The target was Photosystem reaction center subunit H from Natrinema: MTTVLASTLSDTPVMGSDGTELGTVHNLTMNVETGELRRVLVTPASDDIRGFDRNDDGKIVVPASRMSDLDDYLIVDLTKRESDA

The starting antibody Fv, numbered sequentially along each chain, was: VH: QVQLVQSGAEVKKPGASVKVSCKASGYRFTFHLMSWVRQAPGQGIEWMGWINILVGISNYAQKVQGRVTMTTDRSTSTAYMDLRSLRSDDTAVYYCARFNGGDFLDSSSHDSGDVWGQGTTVTVSS VL: DVVMTQSPLSLPVTLGQPASISCRSSQSLLDDDGENSLNWFQQRPGQSPRRLIYKASNRSSGVPDRFSGSGSGTDFTLKISRVEAEDVGFYYCMQQVRSPFTFGGGTKVEIK

This is the structural model for those sequences.
């Protein structure tokens, strides 16, 4: 899988669909063969954000499929938080 | 209603350029990939490229690489395809299309469907 | 590039009879998520294409259930269980697993 970083949305606030403040966009990854976004890297609002993988830099890693809206905020769908199970 | 409305037919001479517009309505323009294809008279469909509108990254077919630029204007929800150094074999109907409704910002498996522009006939003749 | 080969190129059918169109790819169309990124499009005379099938077997919204897709990897089939007059036109498969996205050469369906 060929992916690249795309810094277009840096610092955009990120909220869960339940109103939880997750943090701000650090970066995005994209598959250059399909044009498909893969992951959103989020600088967490606090260290106690749960239910997401983190990379070596401590960024929250959100699958792009969880993104549900973008206006002033990037909204992440939390209705199915499998890591809470 | 979801639609893509393209600019009108163009007649061009070899060596000229054409810029086709594609105005989107009824869906979240920025959250989808926009593709451009063309269909020469009596021929099949040829993909020209895509643009990821959210991040502004494009990928072009090798046959048109160096002669095509795909851009967008988010404020008008309009995509553009600029093809330069036209040749007679560029004569075709050009389509903008969103192939999938849930390309990369849809969190469900459901797909809201494809949408195609009505086509723009570009004729290149001397 | 992924080469997409359709057969037959011309398919005359009798109204009410089944039709079957084959699409073969030069490389696997399985994506990183294990899905076959293979679409089928219909183009009626004088119209823009429309998608019938996505991910090899999923019917798009509003597409009649007489259309079905099957296959995996490199071999795919579009079936029309009972051809109707409105089904006349061209049918194209397209892979969306890697750039350049490529179409099959098309199959003309017509009533004989």
């Amino acid at each position: 899988m060929t992916t690249v970083l795309a810094s277009t949305l840096s610092d955009t606030p990120v909220m869960g669909s339940d109103g939880t403040e997750l943090g701000t966009v650090h970066n995005l990854t994209m598959n250059v063969e399909t044009g498909e976004l893969r992951r959103v890297l989020v600088t967490p609002a606090s260290d106690d954000i749960r239910g997401f993988d983190r990379n070596d830099d401590g960024k929250i890693v959100v699958p792009a499929s969880r993104m549900s809206d973008l206006d002033d905020y990037l909204i992440v769908d939390l209705t199915k938080r499998e890591s809470d199970a | 209603q979801v639609q893509l409305v393209q600019s009108g037919a163009e007649v061009k001479k070899p060596g000229a350029s054409v810029k086709v517009s594609c105005k989107a309505s009824g869906y979240r323009f920025t959250f989808h990939l926009m593709s451009w294809v063309r269909q020469a008279p009596g021929q099949g469909i040829e993909w020209m490229g895509w643009i990821n509108i959210l991040v502004g990254i494009s990928n072009y077919a090798q046959k048109v690489q160096g002669r095509v630029t795909m851009t967008t204007d988010r404020s008008t929800s309009t995509a553009y395809m600029d093809l330069r150094s036209l040749r007679s074999d560029d004569t075709a109907v050009y389509y903008c299309a969103r192939f999938n409704g849930g390309d990369f910002l849809d969190s469900s498996s459901h797909d809201s469907g494809d949408v195609w522009g009505q086509g723009t006939t570009v004729t290149v003749s001397s | 590039d992924v080469v997409m080969t359709q057969s037959p190129l011309s398919l005359p059918v009798t109204l009410g009879q089944p039709a079957s169109i084959s699409c073969r790819s030069s490389q696997s169309l399985l994506d990183d998520d294990g899905e076959n990124s293979l679409n089928w499009f219909q183009q009626r005379p004088g119209q823009s294409p429309r998608r019938l099938i996505y991910k090899a077997s999923n019917r798009s919204s509003g597409v009649p259930d007489r259309f079905s897709g099957s296959g995996s990897g490199t071999d795919f089939t579009l079936k029309i269980s009972r051809v109707e007059a409105e089904d006349v036109g061209f049918y194209y498969c397209m892979q969306q697993v890697r750039s350049p996205f490529t179409f099959g050469g098309g199959t003309k369906v017509e009533i004989k």

All structures and effects on binding described here were computed, not measured.

The first variant combined heavy-chain Val55Leu and Gly101Ala, and it came out ahead in the prediction. In CDR-H2, Val55 had touched target Ala6 and made a backbone hydrogen bond to Thr8, whereas the longer leucine reached a hydrophobic patch of Leu28, Met30 and Leu37. In CDR-H3, Ala101 formed a backbone hydrogen bond to target Glu36, where glycine had no lasting contact. Either change could have supplied the gain, and both were carried forward.

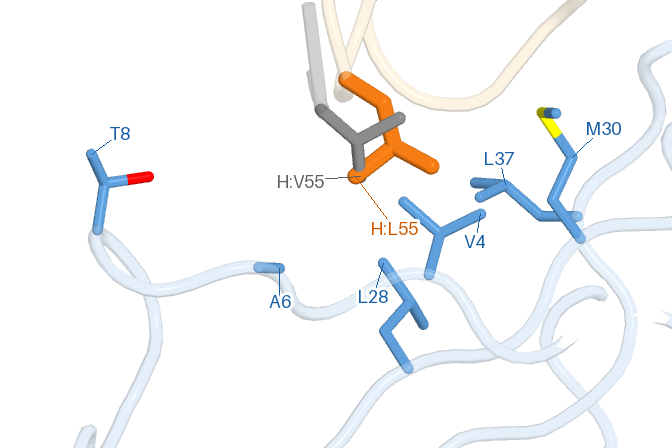
Heavy-chain Val55Leu near target Ala6, Thr8, Leu28, Met30 and Leu37, with the old side chain gray, the new one orange and target residues blue. The close-ups each come from a single predicted structure, whose polar contacts are dashed; the text counts only contacts that most of the models share.

Heavy-chain Phe104Tyr left predicted binding about level with the best design so far. Both CDR-H3 rings rested against Ser65 in a target helix, and the added hydroxyl found no hydrogen-bond partner on the target. Heavy-chain Leu54 lost touch with target Leu28. Phenylalanine was retained.

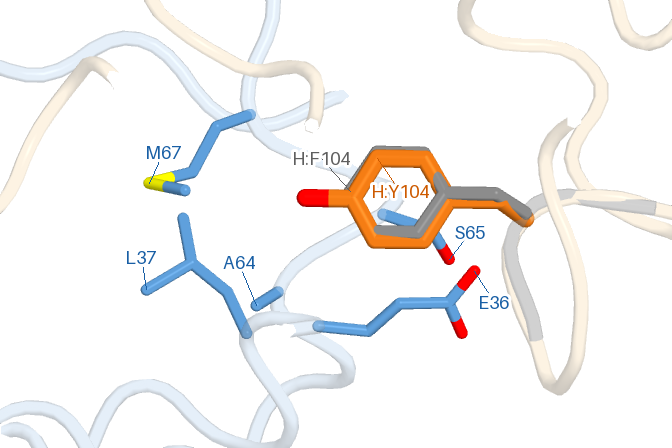
Heavy-chain Phe104Tyr beside target Ala64, Ser65 and Met67.

Heavy-chain Leu33Thr, in CDR-H1, was predicted to boost binding. Leucine had simply leaned on target Gly35, while threonine kept that contact and added a hydrogen bond to its backbone. Glycine leaves the main chain accessible, which probably suited a small hydroxyl-bearing partner. Heavy-chain Trp50 also gained packing and a hydrogen bond with target Glu33, although Leu54 moved off target Leu28. Thr33 joined the best design so far.

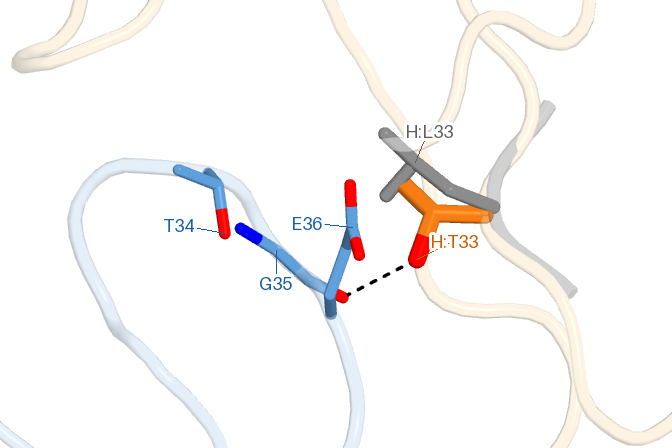
Heavy-chain Leu33Thr with target Thr34, Gly35 and Glu36.

Together, light-chain Ser37Ala and Arg98Lys were predicted to be tolerated, with no advantage. Neither residue at position 37 held a contact with the target. In CDR-L3, lysine lay against target Glu33 as arginine had, preserving a long, positive side chain beside an acidic one. Neither change was kept.

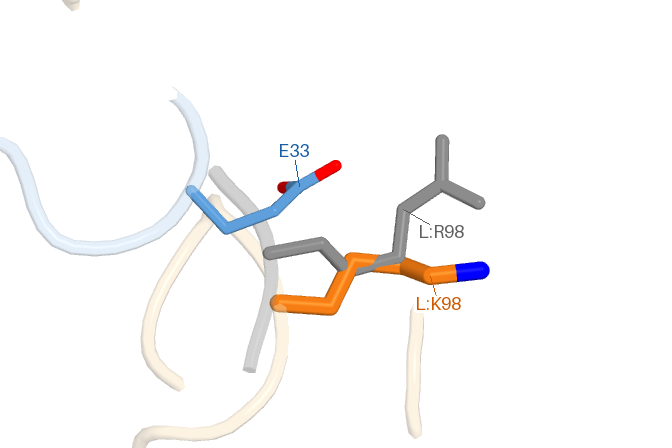
Light-chain Arg98Lys next to target Glu33.

The variant with heavy-chain Trp50Tyr and Ala101Asp was inferior by the score. Tyrosine still covered target Thr34 and Gly35, but traded tryptophan's packing and hydrogen bond at Glu33 for contact with Met30 and Val32, including a bond to the Val32 backbone. Asp101 only grazed target Glu36, and heavy-chain positions 101 and 102 both lost their backbone bonds to it. Repulsion between the acids may have contributed.

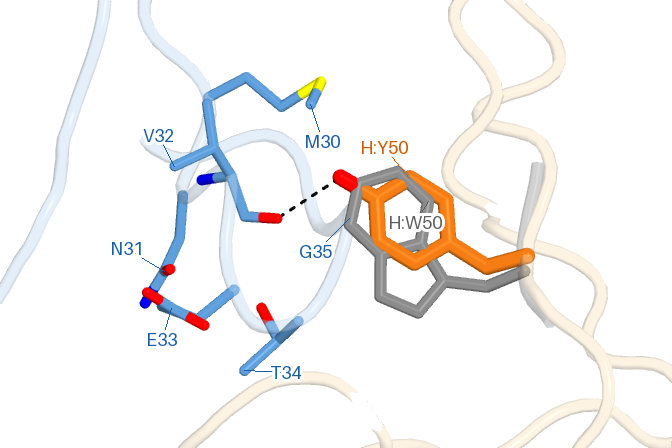
Heavy-chain Trp50Tyr along the target stretch from Met30 to Gly35.

Light-chain Gln96Leu was predicted to diminish binding. This CDR-L3 glutamine had only brushed target Thr34 and Glu36, and leucine brushed Thr34 alone. The backbone hydrogen bond from heavy-chain Gly102 to Glu36 also disappeared, so the polar glutamine may have helped position the neighboring loop.

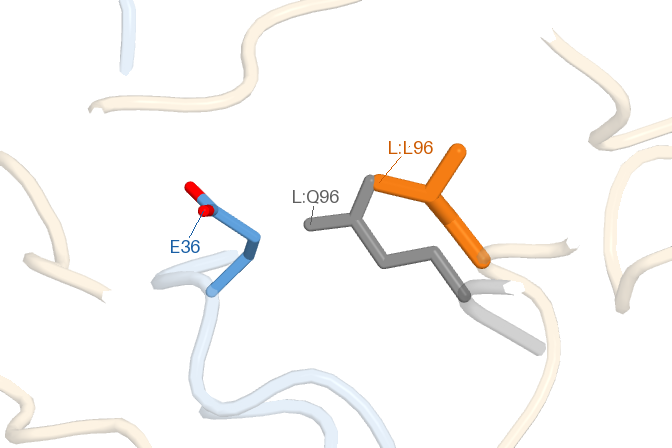
Light-chain Gln96Leu near target Glu36.

Predicted binding was weaker with heavy-chain Phe31Ile and light-chain Ser99Leu. The CDR-H1 phenylalanine had spanned target Met67, Ser68, Asp69 and Leu70, but isoleucine reached only Met67 and Ser68. In CDR-L3, serine had been tied to target Glu33 through both its main chain and its hydroxyl. Leucine kept a main-chain bond and otherwise just pressed against Glu33, which light-chain Arg98 no longer touched. New packing by heavy-chain Ala101 and light-chain Phe101 apparently did not compensate.

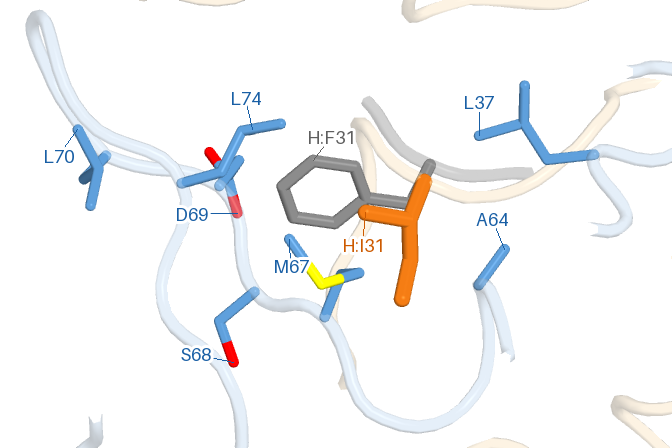
Heavy-chain Phe31Ile against target Met67, Ser68, Asp69 and Leu70.

Heavy-chain Asn59Asp paired with light-chain Ser99Asp came out behind in the prediction. Position 59, in CDR-H2, lost its faint contact with target Val32. Asp99 kept only part of serine's hydrogen bonding to target Glu33, and both heavy-chain Trp50 and light-chain Arg98 let go of that residue. Added negative charge near a glutamate was a plausible cause.

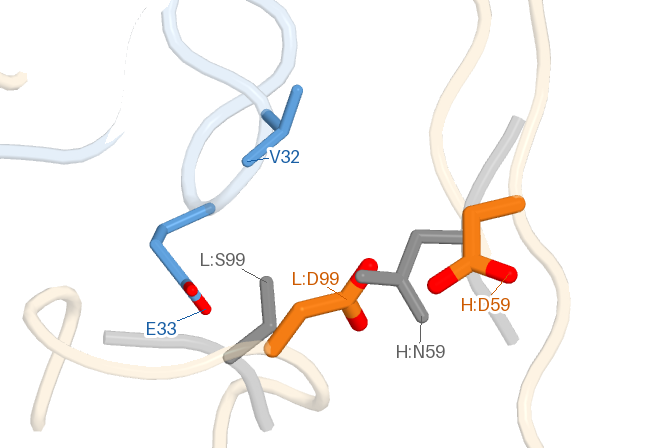
Light-chain Ser99Asp and heavy-chain Asn59Asp near target Val32 and Glu33.

On its own, light-chain Arg98Lys made little difference to predicted binding. Lysine again took over the contact with target Glu33, suggesting that arginine's guanidinium group was not specifically needed. Arginine stayed.

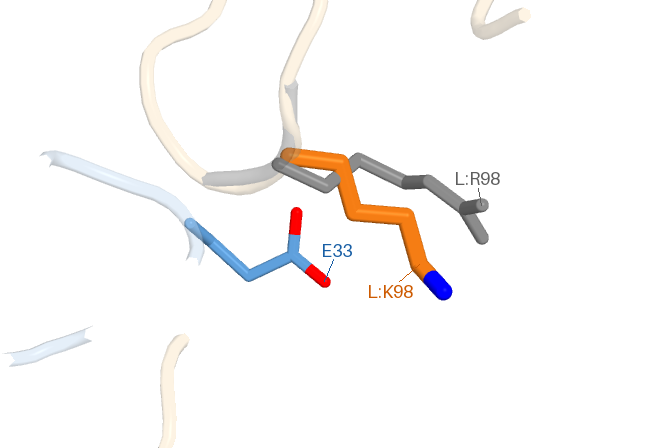
Light-chain Arg98Lys alongside target Glu33.

The combination of light-chain Asp33Gly and Arg98Gly was predicted to be damaging. In CDR-L1, loss of the aspartate removed a salt bridge to target Arg38. Gly98 scarcely reached target Glu33, which also lost its contacts with heavy-chain Trp50 and a hydrogen bond from light-chain Ser99. Either missing side chain, or the greater flexibility of glycine, could have been responsible.

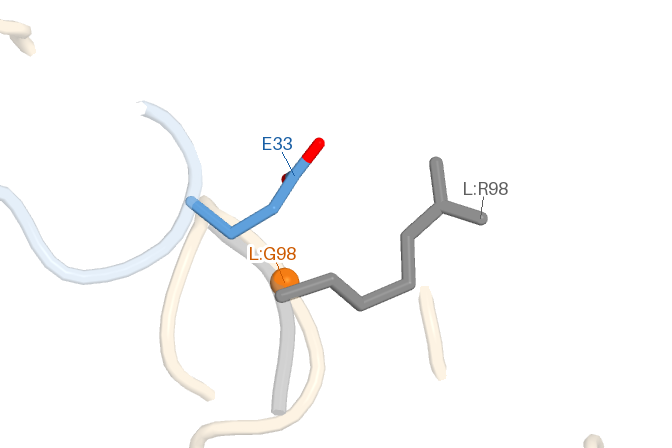
Light-chain Arg98Gly beside target Glu33.

With heavy-chain Phe31Leu and light-chain Ser99Gly, predicted binding was much weaker. Of the surface phenylalanine had covered, leucine retained only target Met67, and heavy-chain Arg28 slipped off Ser68. Gly99 kept a backbone bond to target Glu33 but had no hydroxyl to offer. Weakening two separate sites at once may explain the size of the drop.

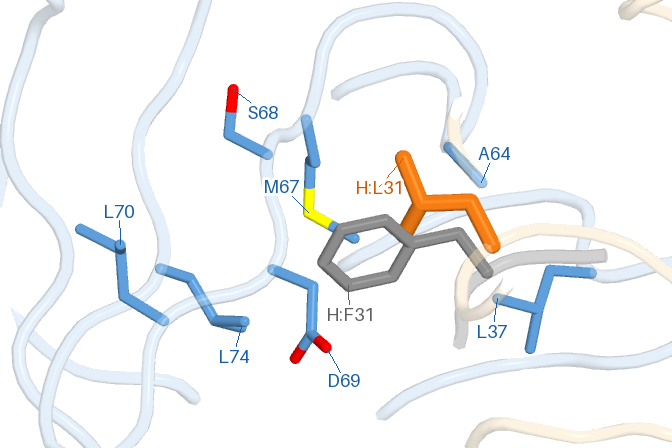
Heavy-chain Phe31Leu near target Met67, Ser68, Asp69 and Leu70.

A variant carrying heavy-chain Ala101Pro and light-chain Ser99Thr was inferior by the score. Proline, which has no backbone NH, sat against target Thr34 and Glu36 without alanine's hydrogen bond. Further along CDR-H3, Gly102 lost its bond to target Glu36, Asp103 its salt bridge to Arg39, and Phe104 its contact with Ala64. Thr99 still hydrogen-bonded to target Glu33, so a distorted CDR-H3 seemed the likelier cause.

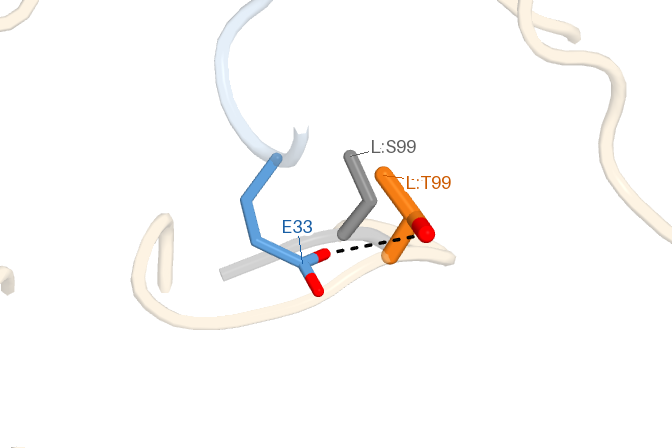
Light-chain Ser99Thr with target Glu33.

Heavy-chain Arg28Lys together with Asn52Lys came out far behind in the prediction. Arg28 in CDR-H1 had hydrogen-bonded to the backbone of target Ser65 and Met67. Asn52 in CDR-H2 had nestled against target Met30 and Leu37 while bonding to the Gly35 backbone. The new complex could not be modelled reliably, so the lysines' contacts were unknown, though a long, charged side chain would plausibly fit poorly in asparagine's partly hydrophobic niche.

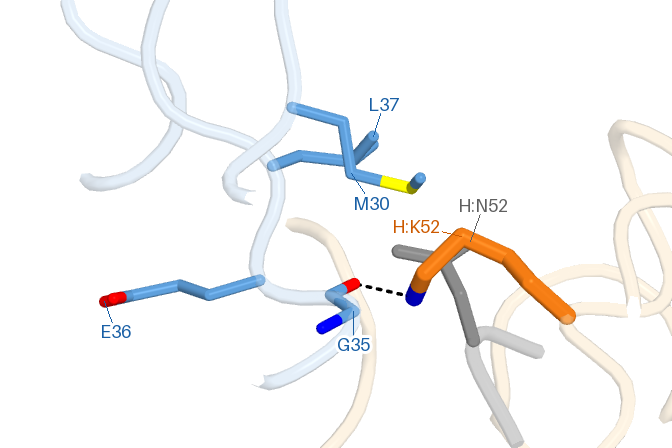
Heavy-chain Asn52Lys with target Met30, Gly35 and Leu37.

Heavy-chain Asn100Asp and Gly102Ala were jointly predicted to diminish binding. Position 100 remained at the fringe of target Glu36, now with a like charge, and Ala102 lacked glycine's backbone bond to it. Heavy-chain Asp103 and Phe104 also parted from target Arg39 and Ala64, respectively. The loop may have needed a backbone shape that glycine adopts more easily, although the charge could also have mattered.

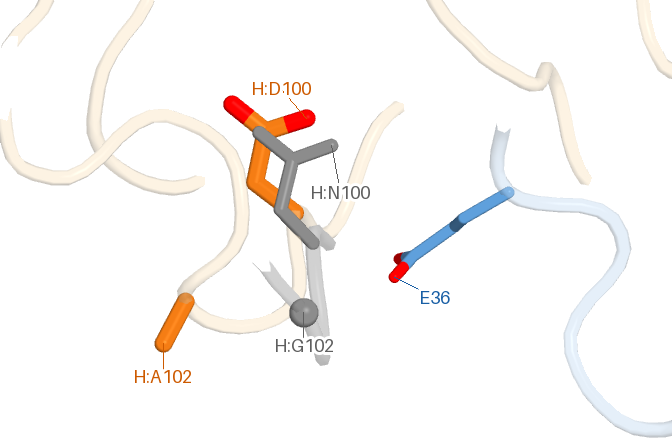
Heavy-chain Asn100Asp and Gly102Ala near target Glu36.

Light-chain Ser99Thr alone was predicted to be tolerated, bringing no clear gain. Threonine preserved a hydroxyl and hydrogen-bonded to target Glu33 in a somewhat different pattern, while both it and light-chain Phe101 gained packing there. This pointed to heavy-chain Pro101 as the main liability in the earlier pairing. Serine was retained.

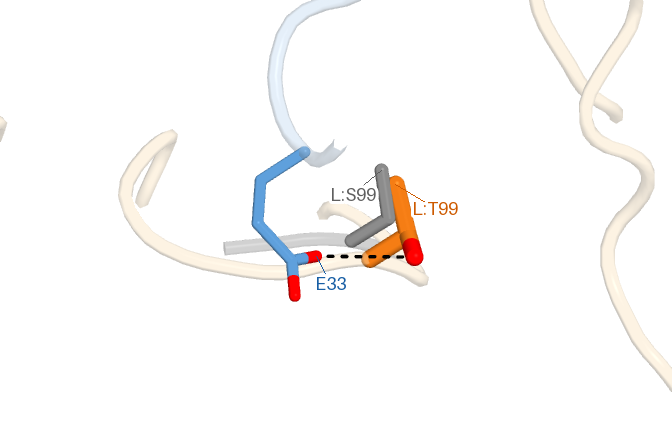
Light-chain Ser99Thr next to target Glu33.

Heavy-chain Phe99His, in CDR-H3, was predicted to be damaging. Histidine hydrogen-bonded to target Glu36, which phenylalanine had hardly touched, and heavy-chain Arg28 and Asp106 gained polar links to target Asp69 and Ser65. However, heavy-chain Ala101 lost its bond to Glu36, and Trp50 and Arg28 lost packing against target Glu33 and Ser68. These mixed shifts did not clearly explain the result, though the phenyl ring may have supported the loop from within.

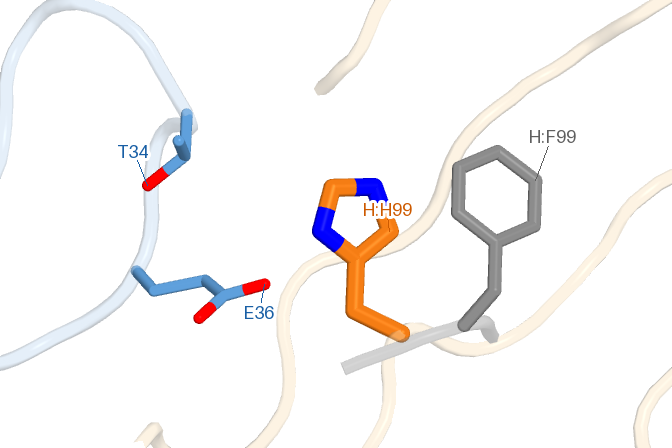
Heavy-chain Phe99His near target Thr34 and Glu36.

The variant with heavy-chain Phe31Gln and light-chain Asp33Glu was far inferior by the score. Glutamate preserved the salt bridge to target Arg38, but glutamine held only Met67 of the aromatic ring's former partners. Heavy-chain Leu54 picked up target Leu70, while Gly102 and Asp103 lost their links to target Glu36 and Arg39. Removal of the ring was the likelier cause, although neither change was tested alone.

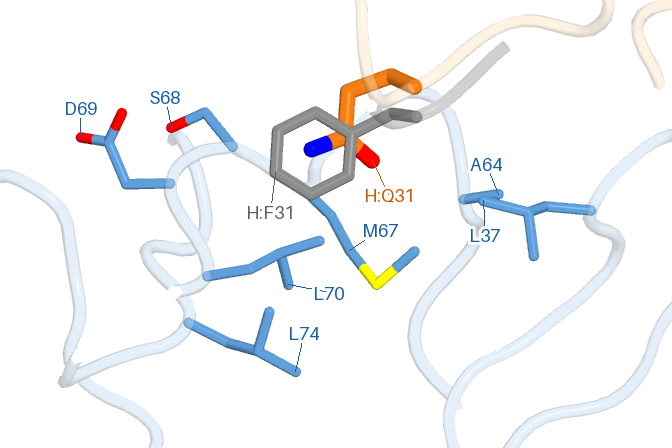
Heavy-chain Phe31Gln beside target Met67, Ser68, Asp69 and Leu70.

The best design overall carried heavy-chain Leu33Thr, Val55Leu and Gly101Ala. Its predicted binding was much stronger than that of the starting antibody, and its interface was modelled with confidence: VH: QVQLVQSGAEVKKPGASVKVSCKASGYRFTFHTMSWVRQAPGQGIEWMGWINILLGISNYAQKVQGRVTMTTDRSTSTAYMDLRSLRSDDTAVYYCARFNAGDFLDSSSHDSGDVWGQGTTVTVSS VL: DVVMTQSPLSLPVTLGQPASISCRSSQSLLDDDGENSLNWFQQRPGQSPRRLIYKASNRSSGVPDRFSGSGSGTDFTLKISRVEAEDVGFYYCMQQVRSPFTFGGGTKVEIK

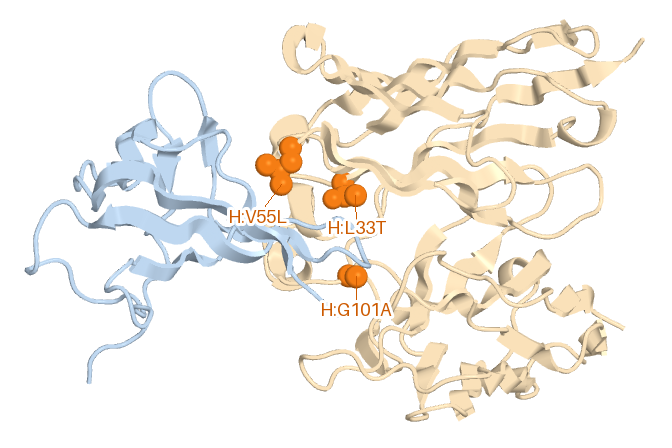
The final complex, with the target pale blue, the binder pale orange and side chains that differ from the start as orange spheres.

The predictions favored a binder that gripped the target loop from Glu33 to Glu36 with hydrogen bonds. Small hydroxyl side chains suited this loop: threonine at heavy-chain 33 for Gly35, and serine or threonine at light-chain 99 for Glu33. Heavy-chain Trp50 and Asn52 bonded to the loop's backbone, Ala101 and Gly102 used their own main chain to hold Glu36, and arginine or lysine served at light-chain 98.

Around that center, the favored design placed heavy-chain Leu54, Leu55 and Ile57 on the hydrophobic surface of target Ala6, Leu9, Met30 and Leu37. It kept the broad ring of heavy-chain Phe31 across target Met67 to Leu70, flanked by Arg28 and by an aromatic residue at heavy-chain 104. Light-chain Asp33 and heavy-chain Asp103 paired with target Arg38 and Arg39.

The predictions disfavored variants that put new acids near target Glu33 or Glu36, replaced heavy-chain Phe31 with a nonaromatic residue, placed lysines at heavy-chain 28 and 52, or disturbed the CDR-H3 backbone, although most of this evidence came from paired changes. They also favored keeping heavy-chain Phe99 and light-chain Gln96, whose replacement weakened predicted binding even though they made little direct contact with the target.